Biochemist: An exposed methionine sits on a loop of our target, a bacterial YbhB/YbcL family Raf kinase inhibitor-like protein, and the binder facing it is a nanobody.

The target reads: MEEASVPSIELASPAFAGGEPIPPRYAKGNENLSPPLEWGMPPARTESFALVCDDPDAPGGTWVHWVIYNIPPDVRSLPEGMPRDAELGDGTRQGKNSWGHLGYDGPSPPSGTHRYYFKLYAVDGMLDLEPGATKKELLEMVEGHLLGRGELMGTYRK

The starting nanobody reads: QVQLQESGGGLVQTGGSLRLSCKASGRTSNIAWMAWSRQAPGKQREFVASIKWPGDKTYYSGSVKGRFTVSRDNAKETVYLQMNDLKPEDSAVYYCAATVLIRRGRLYYREYYWGRGTQVTVSS

Computed backbone of the complex, before any changes:
Amino acid sequence: MEEASVPSIELASPAFAGGEPIPPRYAKGNENLSPPLEWGMPPARTESFALVCDDPDAPGGTWVHWVIYNIPPDVRSLPEGMPRDAELGDGTRQGKNSWGHLGYDGPSPPSGTHRYYFKLYAVDGMLDLEPGATKKELLEMVEGHLLGRGELMGTYRK
Amino acid sequence: QVQLQESGGGLVQTGGSLRLSCKASGRTSNIAWMAWSRQAPGKQREFVASIKWPGDKTYYSGSVKGRFTVSRDNAKETVYLQMNDLKPEDSAVYYCAATVLIRRGRLYYREYYWGRGTQVTVSS
Repeated sequence: MEEASVPSIELASPAFAGGEPIPPRYAKGNENLSPPLEWGMPPARTESFALVCDDPDAPGGTWVHWVIYNIPPDVRSLPEGMPRDAELGDGTRQGKNSWGHLGYDGPSPPSGTHRYYFKLYAVDGMLDLEPGATKKELLEMVEGHLLGRGELMGTYRK
Repeated sequence: QVQLQESGGGLVQTGGSLRLSCKASGRTSNIAWMAWSRQAPGKQREFVASIKWPGDKTYYSGSVKGRFTVSRDNAKETVYLQMNDLKPEDSAVYYCAATVLIRRGRLYYREYYWGRGTQVTVSS
């Protein structure tokens, strides 16, 4: 998938600044909580958000840490420590990360400092996608429906 | 089009119980789930509980989990919220909502239908 030319949405965390270390609280070897996230005004026709966290620096290729989708369009933030349920009460769904787990699993680089990208997608509808979808399945469904995107990168070193 | 009518609100003392009802009418066959939300004066509306088809899966906010129970009857046109161990912070207008999913190609749109709300007041 080539880069889409869509508006940028600010994506930030109250827990770390872009490009800075992710606090150990959010790492897999520690409390393993999802970090809090906030984002700005989406494009007008936004009907849902999706978000993926992945690590392109993993030895075997990109490693997916979080897949979450069908977040309602009036939501502007996710709290720290999101539940791991496949489906939430507002219609939000979660997919499988590269460990095969639902929800978020934090950084666990085998060596060195890795970059962890939180990527937000504003979509023009709710995805007809069962809980437990992979990043690949999610992005295939988003293709042709993307209205905006946001990105926040944090680092982590064991 | 879906119409929702809440009932069962009122005044109750701390520790008491109330049971809210929400009757749905109109084009109810396309309802994907029903939910309760609440709004206290000067505050944002917040999610309370929801129940989804099939299997009657239920979801609760952390502030009400263990105290409130959402359910529906066999007719699938009425949803209930049983509220036990009520606290002053539960005082709010409680709204029933229905979400209808409308298919457009490979995606869905959400349409929300809201009731007028019912007042719950918990005295200390």

How do they meet?

Structural biologist: Every structure and binding effect we discuss is computed, not measured. Numbering each chain sequentially, that methionine is the target's M126, touched by L101, L107 and R110 of the binder's CDR3. CDR2 lies against a second target loop, E87 to G91.

Biochemist: In round one, is the binder change Y109R an upgrade or a downgrade?

Structural biologist: A predicted upgrade. Both side chains at this CDR3 position touch the target's E47, and the binder's W33 now reaches target M126. A positive charge may suit the acidic neighbor, though no salt bridge appears. This becomes the working design.

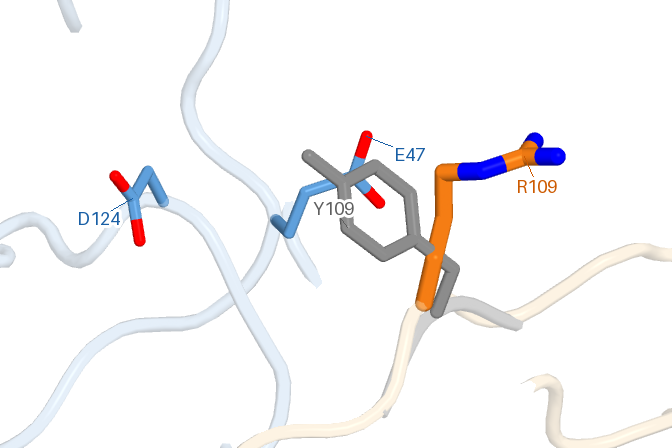
Y109R beside target E47 and D124, with the old side chain gray, the new one orange and target residues blue. Throughout, dashed lines are the polar contacts of just the one model drawn; the text follows the consensus of the predictions, so the two can differ.

Biochemist: What would you expect S50T, L107A and R110H together to do to binding?

Structural biologist: Probably weaken it greatly. In the working design, S50 hydrogen-bonds to the target backbone at G89, R110 does so at N70 and D90, and L107 covers target G125 to L127 and H145. The variant cannot be placed reliably, so I can't apportion blame.

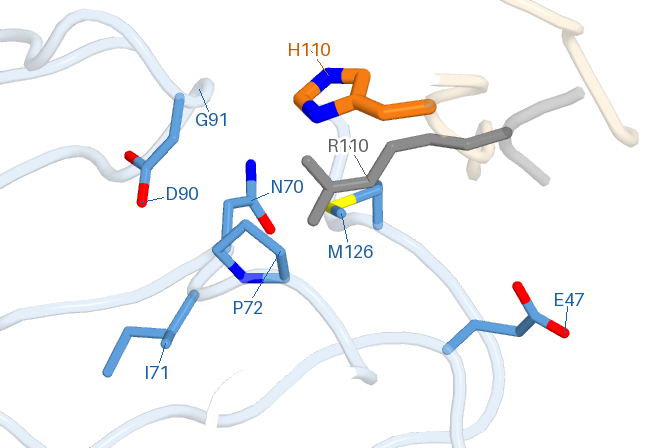
R110H amid target N70, P72, D90 and M126.

Biochemist: Assume R103P, R106F and L107W go into CDR3. Is binding predicted to drop?

Structural biologist: Yes, steeply. Proline cannot keep R103's salt bridge to target D128, nor can phenylalanine's ring replace R106's hydrogen bond to the backbone of target E140. Tryptophan may also crowd the leucine's spot, but there is no trustworthy complex to check.

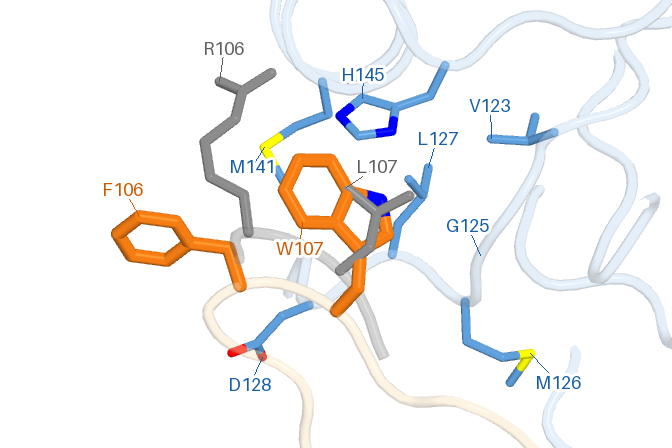
L107W and R106F near target M126, L127, M141 and H145.

Biochemist: Is A32Y, in CDR1, bad news for binding?

Structural biologist: Yes, the prediction is weaker. Alanine has no lasting contact, while tyrosine hydrogen-bonds to target E87 and R93 and touches M126. However, binder W33 loses target M126, and binder R110 loses its bond to target D90. Those losses may outweigh the gains.

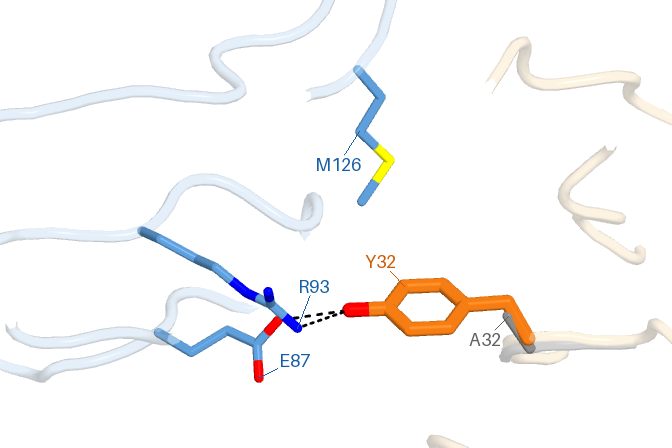
A32Y with target E87, R93 and M126.

Biochemist: Is R110F alone an upgrade or a downgrade?

Structural biologist: A large predicted downgrade. Phenylalanine might still lean on target P72 and M126, but it cannot donate arginine's hydrogen bonds to the N70 and D90 backbone. No convincing arrangement emerges, which suggests that bulk alone is insufficient here.

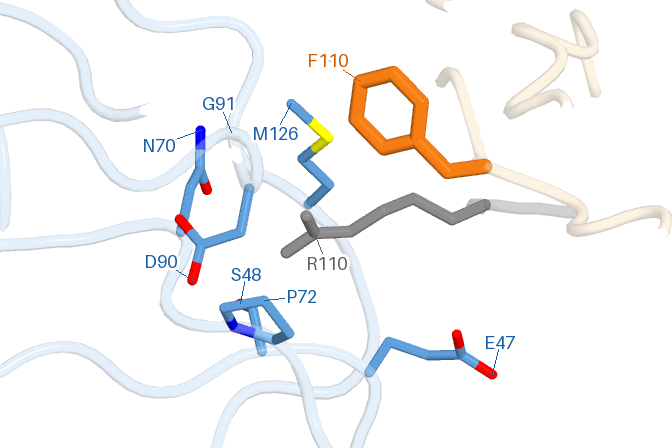
R110F, laid onto the earlier design's pose, among target N70, P72, D90 and M126.

Biochemist: What should L101Q, L107T and R109Q do to binding, if anything?

Structural biologist: Probably weaken it severely. Both leucines against target M126 turn polar, and the charge beside target E47 disappears. Losing the methionine's greasy cover is a plausible cause, although the variant's placement is too uncertain to say.

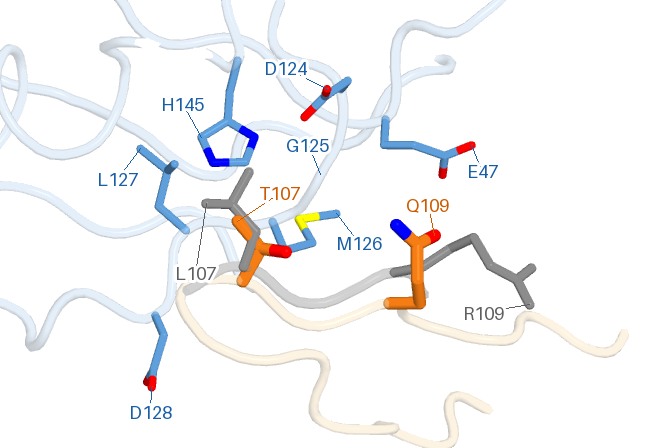
L107T and R109Q near target E47, M126, L127 and H145.

Biochemist: Suppose CDR3 takes L101I, L107M and R110V. Does predicted binding fall?

Structural biologist: Yes, a long way. I101 and M107 both miss target M126, though M107 keeps the leucine's other partners. V110 touches M126 but lacks arginine's hydrogen bonds. Binder W33 also loses its contacts, and new ones from binder R106 and Y108 apparently don't compensate.

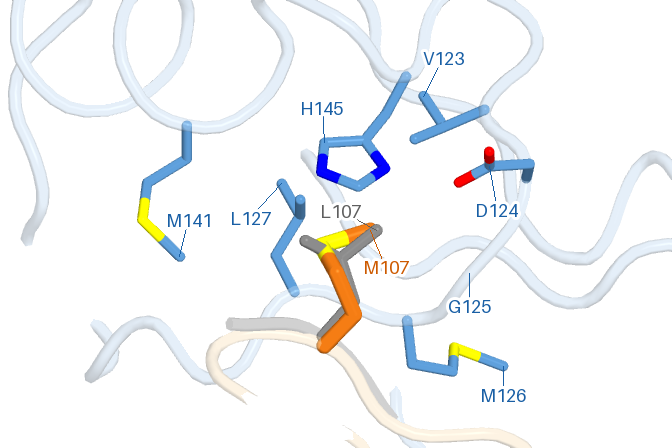
L107M with target G125, M126, L127 and H145.

Biochemist: Are S50R, L101I and Y108G bad news?

Structural biologist: Yes, very bad in the prediction. Arginine may be too long where the small S50 meets target G89, glycine removes the ring lying on target D128, and isoleucine alters the shape against target M126. Without a dependable complex, these remain guesses.

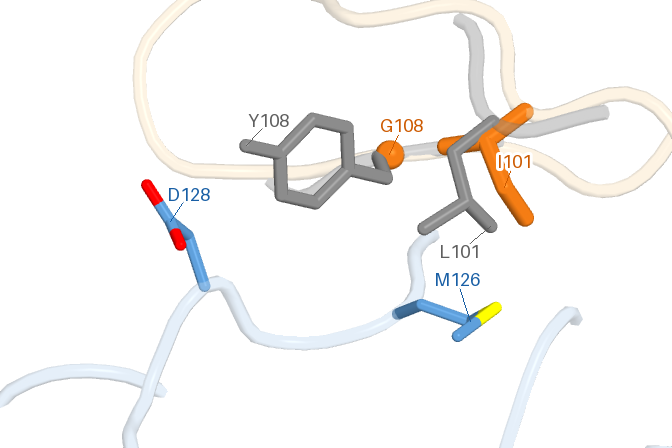
Y108G and L101I beside target M126 and D128.

Biochemist: Y59A, in CDR2: upgrade or downgrade?

Structural biologist: A major downgrade, as computed. The tyrosine lies across target E87, L88 and G89, and with alanine the nanobody finds no clear placement. I infer that this loop needs a broad side chain against it.

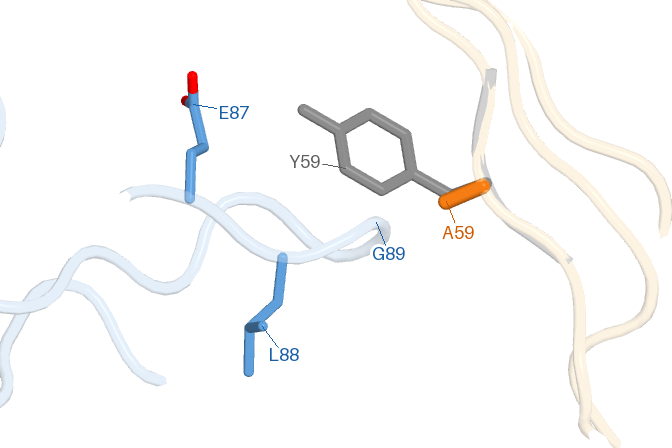
Y59A, laid onto the earlier design's pose, by target E87, L88 and G89.

Biochemist: What do you expect from Y59H, L101D and Y112D?

Structural biologist: Probably much weaker binding. H59 still covers target L88 and G89 and bonds to the E87 backbone. But D101 leaves target M126, D112 gives up a glancing contact with target P72 and P73, and binder R110 loses its bond to target N70. Added carboxylates likely suit this acidic, partly greasy site poorly.

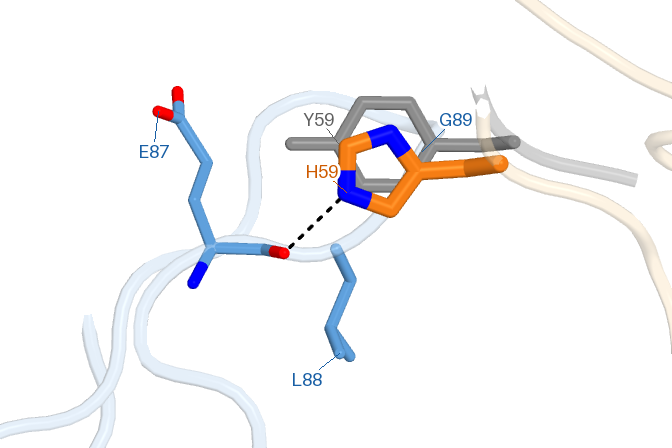
Y59H against target E87, L88 and G89.

Biochemist: Assume R103Q, L107K and Y108T. Is binding predicted to drop?

Structural biologist: Yes, sharply. The changes remove the charge and the ring that meet target D128, and put a charge where leucine rests on target M126 and L127. Any could matter, and the variant's own contacts are unresolved.

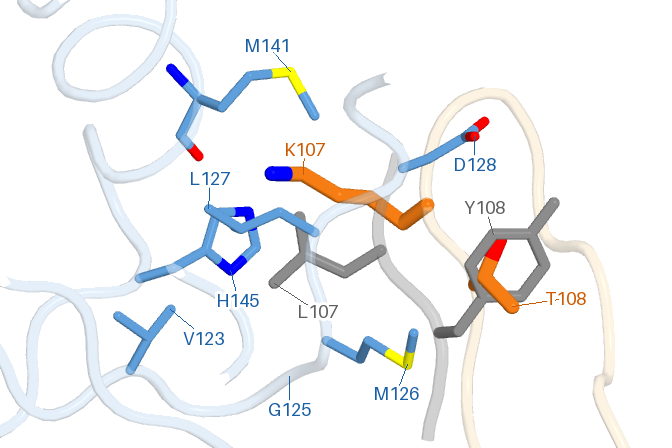
L107K and Y108T, laid onto the earlier design's pose, near target M126, L127, D128 and H145.

Biochemist: Is the combination of A32Y, W33I and K52L bad news?

Structural biologist: No, it's predicted to be good news. Y32 bonds to target E87 and R93 and touches G91 and M126, the residues binder W33 had covered, while I33 meets target D90. L52 trades lysine's salt bridge with target E87 for packing against E87 and G89. Binder R110 swaps its backbone partner from target D90 to E47.

Since A32Y alone scores worse, perhaps a smaller neighbor makes room for the tyrosine, though nothing isolates that. All three join Y109R in the working design.

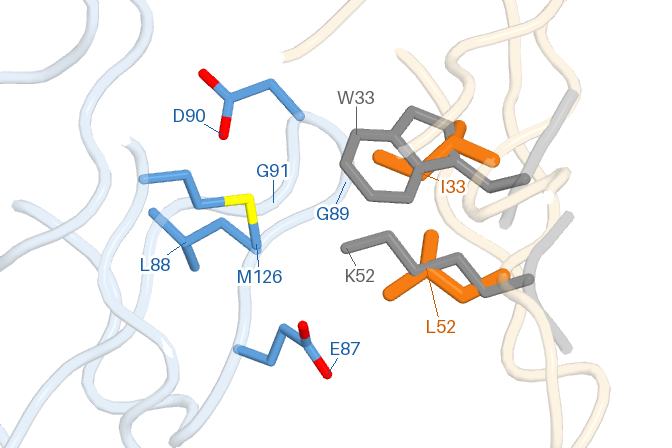
K52L and W33I with target E87, G89, D90, G91 and M126.

Biochemist: Do L52Q, L101M and Y112F make an upgrade or a downgrade?

Structural biologist: A large predicted downgrade. Glutamine makes the contact with target E87 and G89 polar, methionine brings a more flexible chain to target M126, and phenylalanine drops a hydroxyl near target P72 and P73. No reliable structure shows which matters.

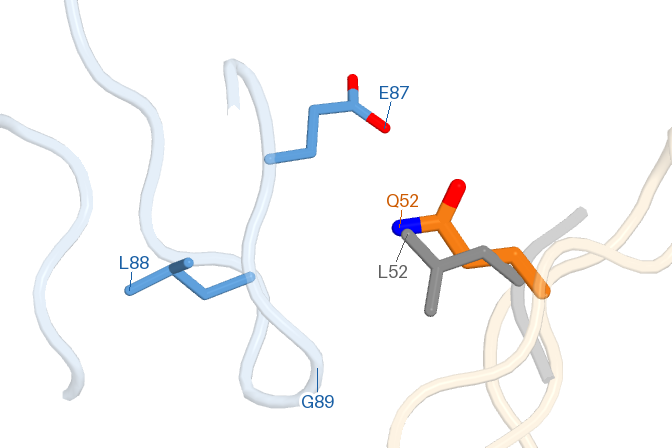
L52Q beside target E87, L88 and G89.

Biochemist: What would Y108S alone do to binding?

Structural biologist: Probably weaken it. The main-chain hydrogen bond with target M126 survives, but serine loses the contact with target D128. The ring therefore seems to contribute something of its own.

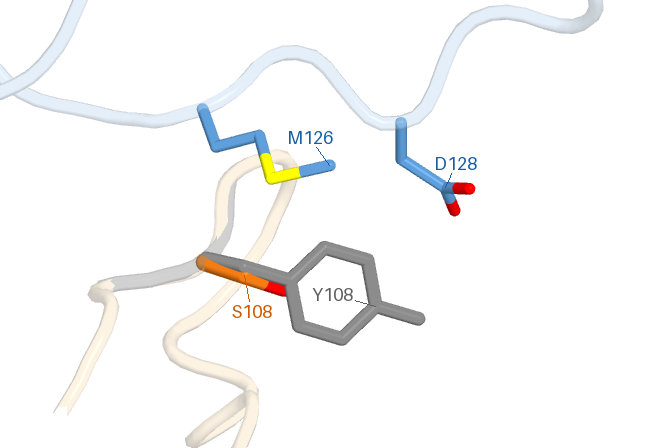
Y108S with target M126 and D128.

Biochemist: Suppose K57S is introduced in CDR2. Does predicted binding drop?

Structural biologist: No, it stays about level. Neither lysine nor serine holds a steady contact with the target here, and the working design keeps its lysine.

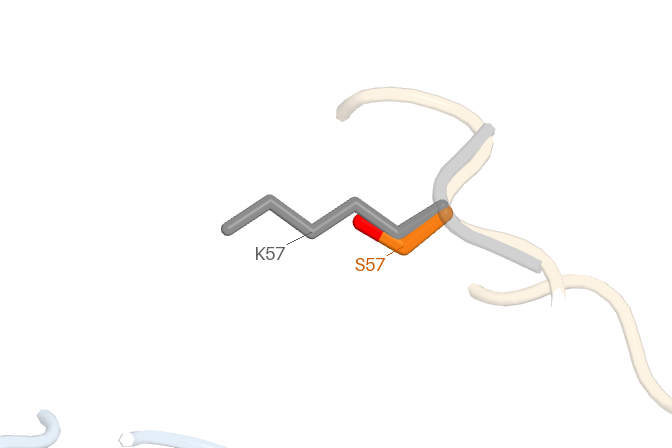
K57S, with no target residue close enough to draw.

Biochemist: Is E111Q bad news?

Structural biologist: No, it's predicted to be neither good nor bad. This CDR3 position has no consistent target partner with either side chain, so its charge seems to matter little. The change isn't kept.

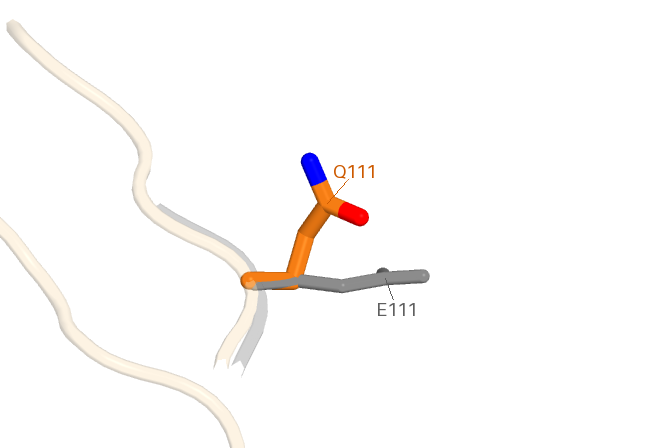
E111Q, with no target residue within drawing range.

Biochemist: Are N30S, K57S and T99I together an upgrade or a downgrade?

Structural biologist: A predicted upgrade. S57 now bonds to the backbone of target E87 and touches L88. Binder T58 gains a main-chain bond with target G89, and binder S50 and Y59 reach target D90, although Y32 and Y59 lose their bonds to target R93 and E87, respectively.

Neither S30 in CDR1 nor I99 in CDR3 steadily touches the target, yet K57S alone is neutral. They may adjust the binder's loops, but the contacts don't show how. All three are carried forward.

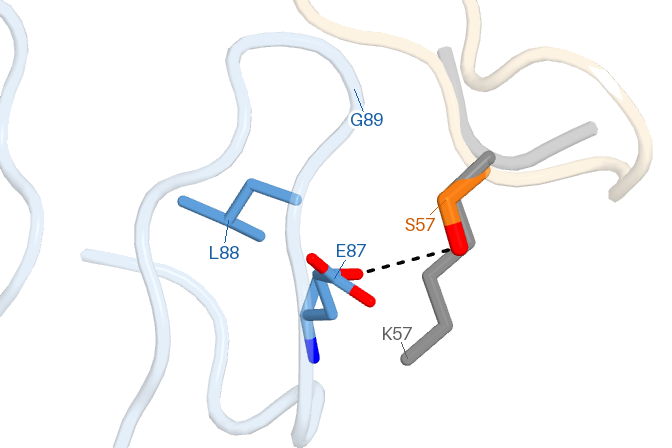
K57S, with the old binder laid onto the new pose, by target E87, L88 and G89.

Biochemist: What do you expect Y108G to do?

Structural biologist: Probably weaken binding. Like serine, glycine keeps the main-chain bond to target M126 and loses the contact with target D128, again pointing to the ring. Tyrosine stays.

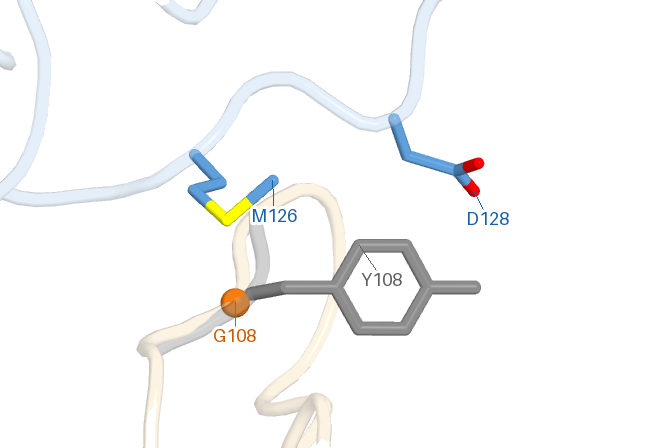
Y108G next to target M126 and D128.

Biochemist: Which design comes out best overall?

Structural biologist: The one carrying N30S, A32Y, W33I, K52L, K57S, T99I and Y109R. It is predicted to bind far better than the start, with a confidently modelled interface.

Its sequence is: QVQLQESGGGLVQTGGSLRLSCKASGRTSSIYIMAWSRQAPGKQREFVASILWPGDSTYYSGSVKGRFTVSRDNAKETVYLQMNDLKPEDSAVYYCAAIVLIRRGRLYRREYYWGRGTQVTVSS

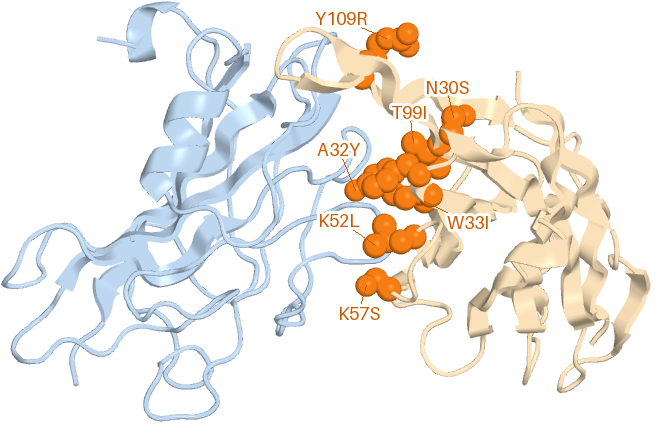
The whole final complex, with the target pale blue, the binder pale orange and side chains that differ from the start as orange spheres.

Biochemist: So what does this target want from a binder?

Structural biologist: The predictions favor a grip on two loops. Around target M126, they favor leucines at binder positions 101 and 107, with binder R103 and the ring of Y108 meeting target D128. Along target E87 to G91, they favor a broad ring at binder position 59 and small hydrogen-bonding serines at 50 and 57, plus tyrosine at 32 when accompanied by the aliphatic I33 and L52. Arginine is preferred at binder position 110, bonding to the target backbone, and at 109, beside target E47.

Single changes support the binder's Y59, Y108, R109 and R110, while the rest depends on contacts and grouped changes. The predictions argue against shrinking those two tyrosines, removing R110's hydrogen bonds or adding Y32 alone, and, less directly, against polar or charged replacements for the leucines that cover the target's methionine.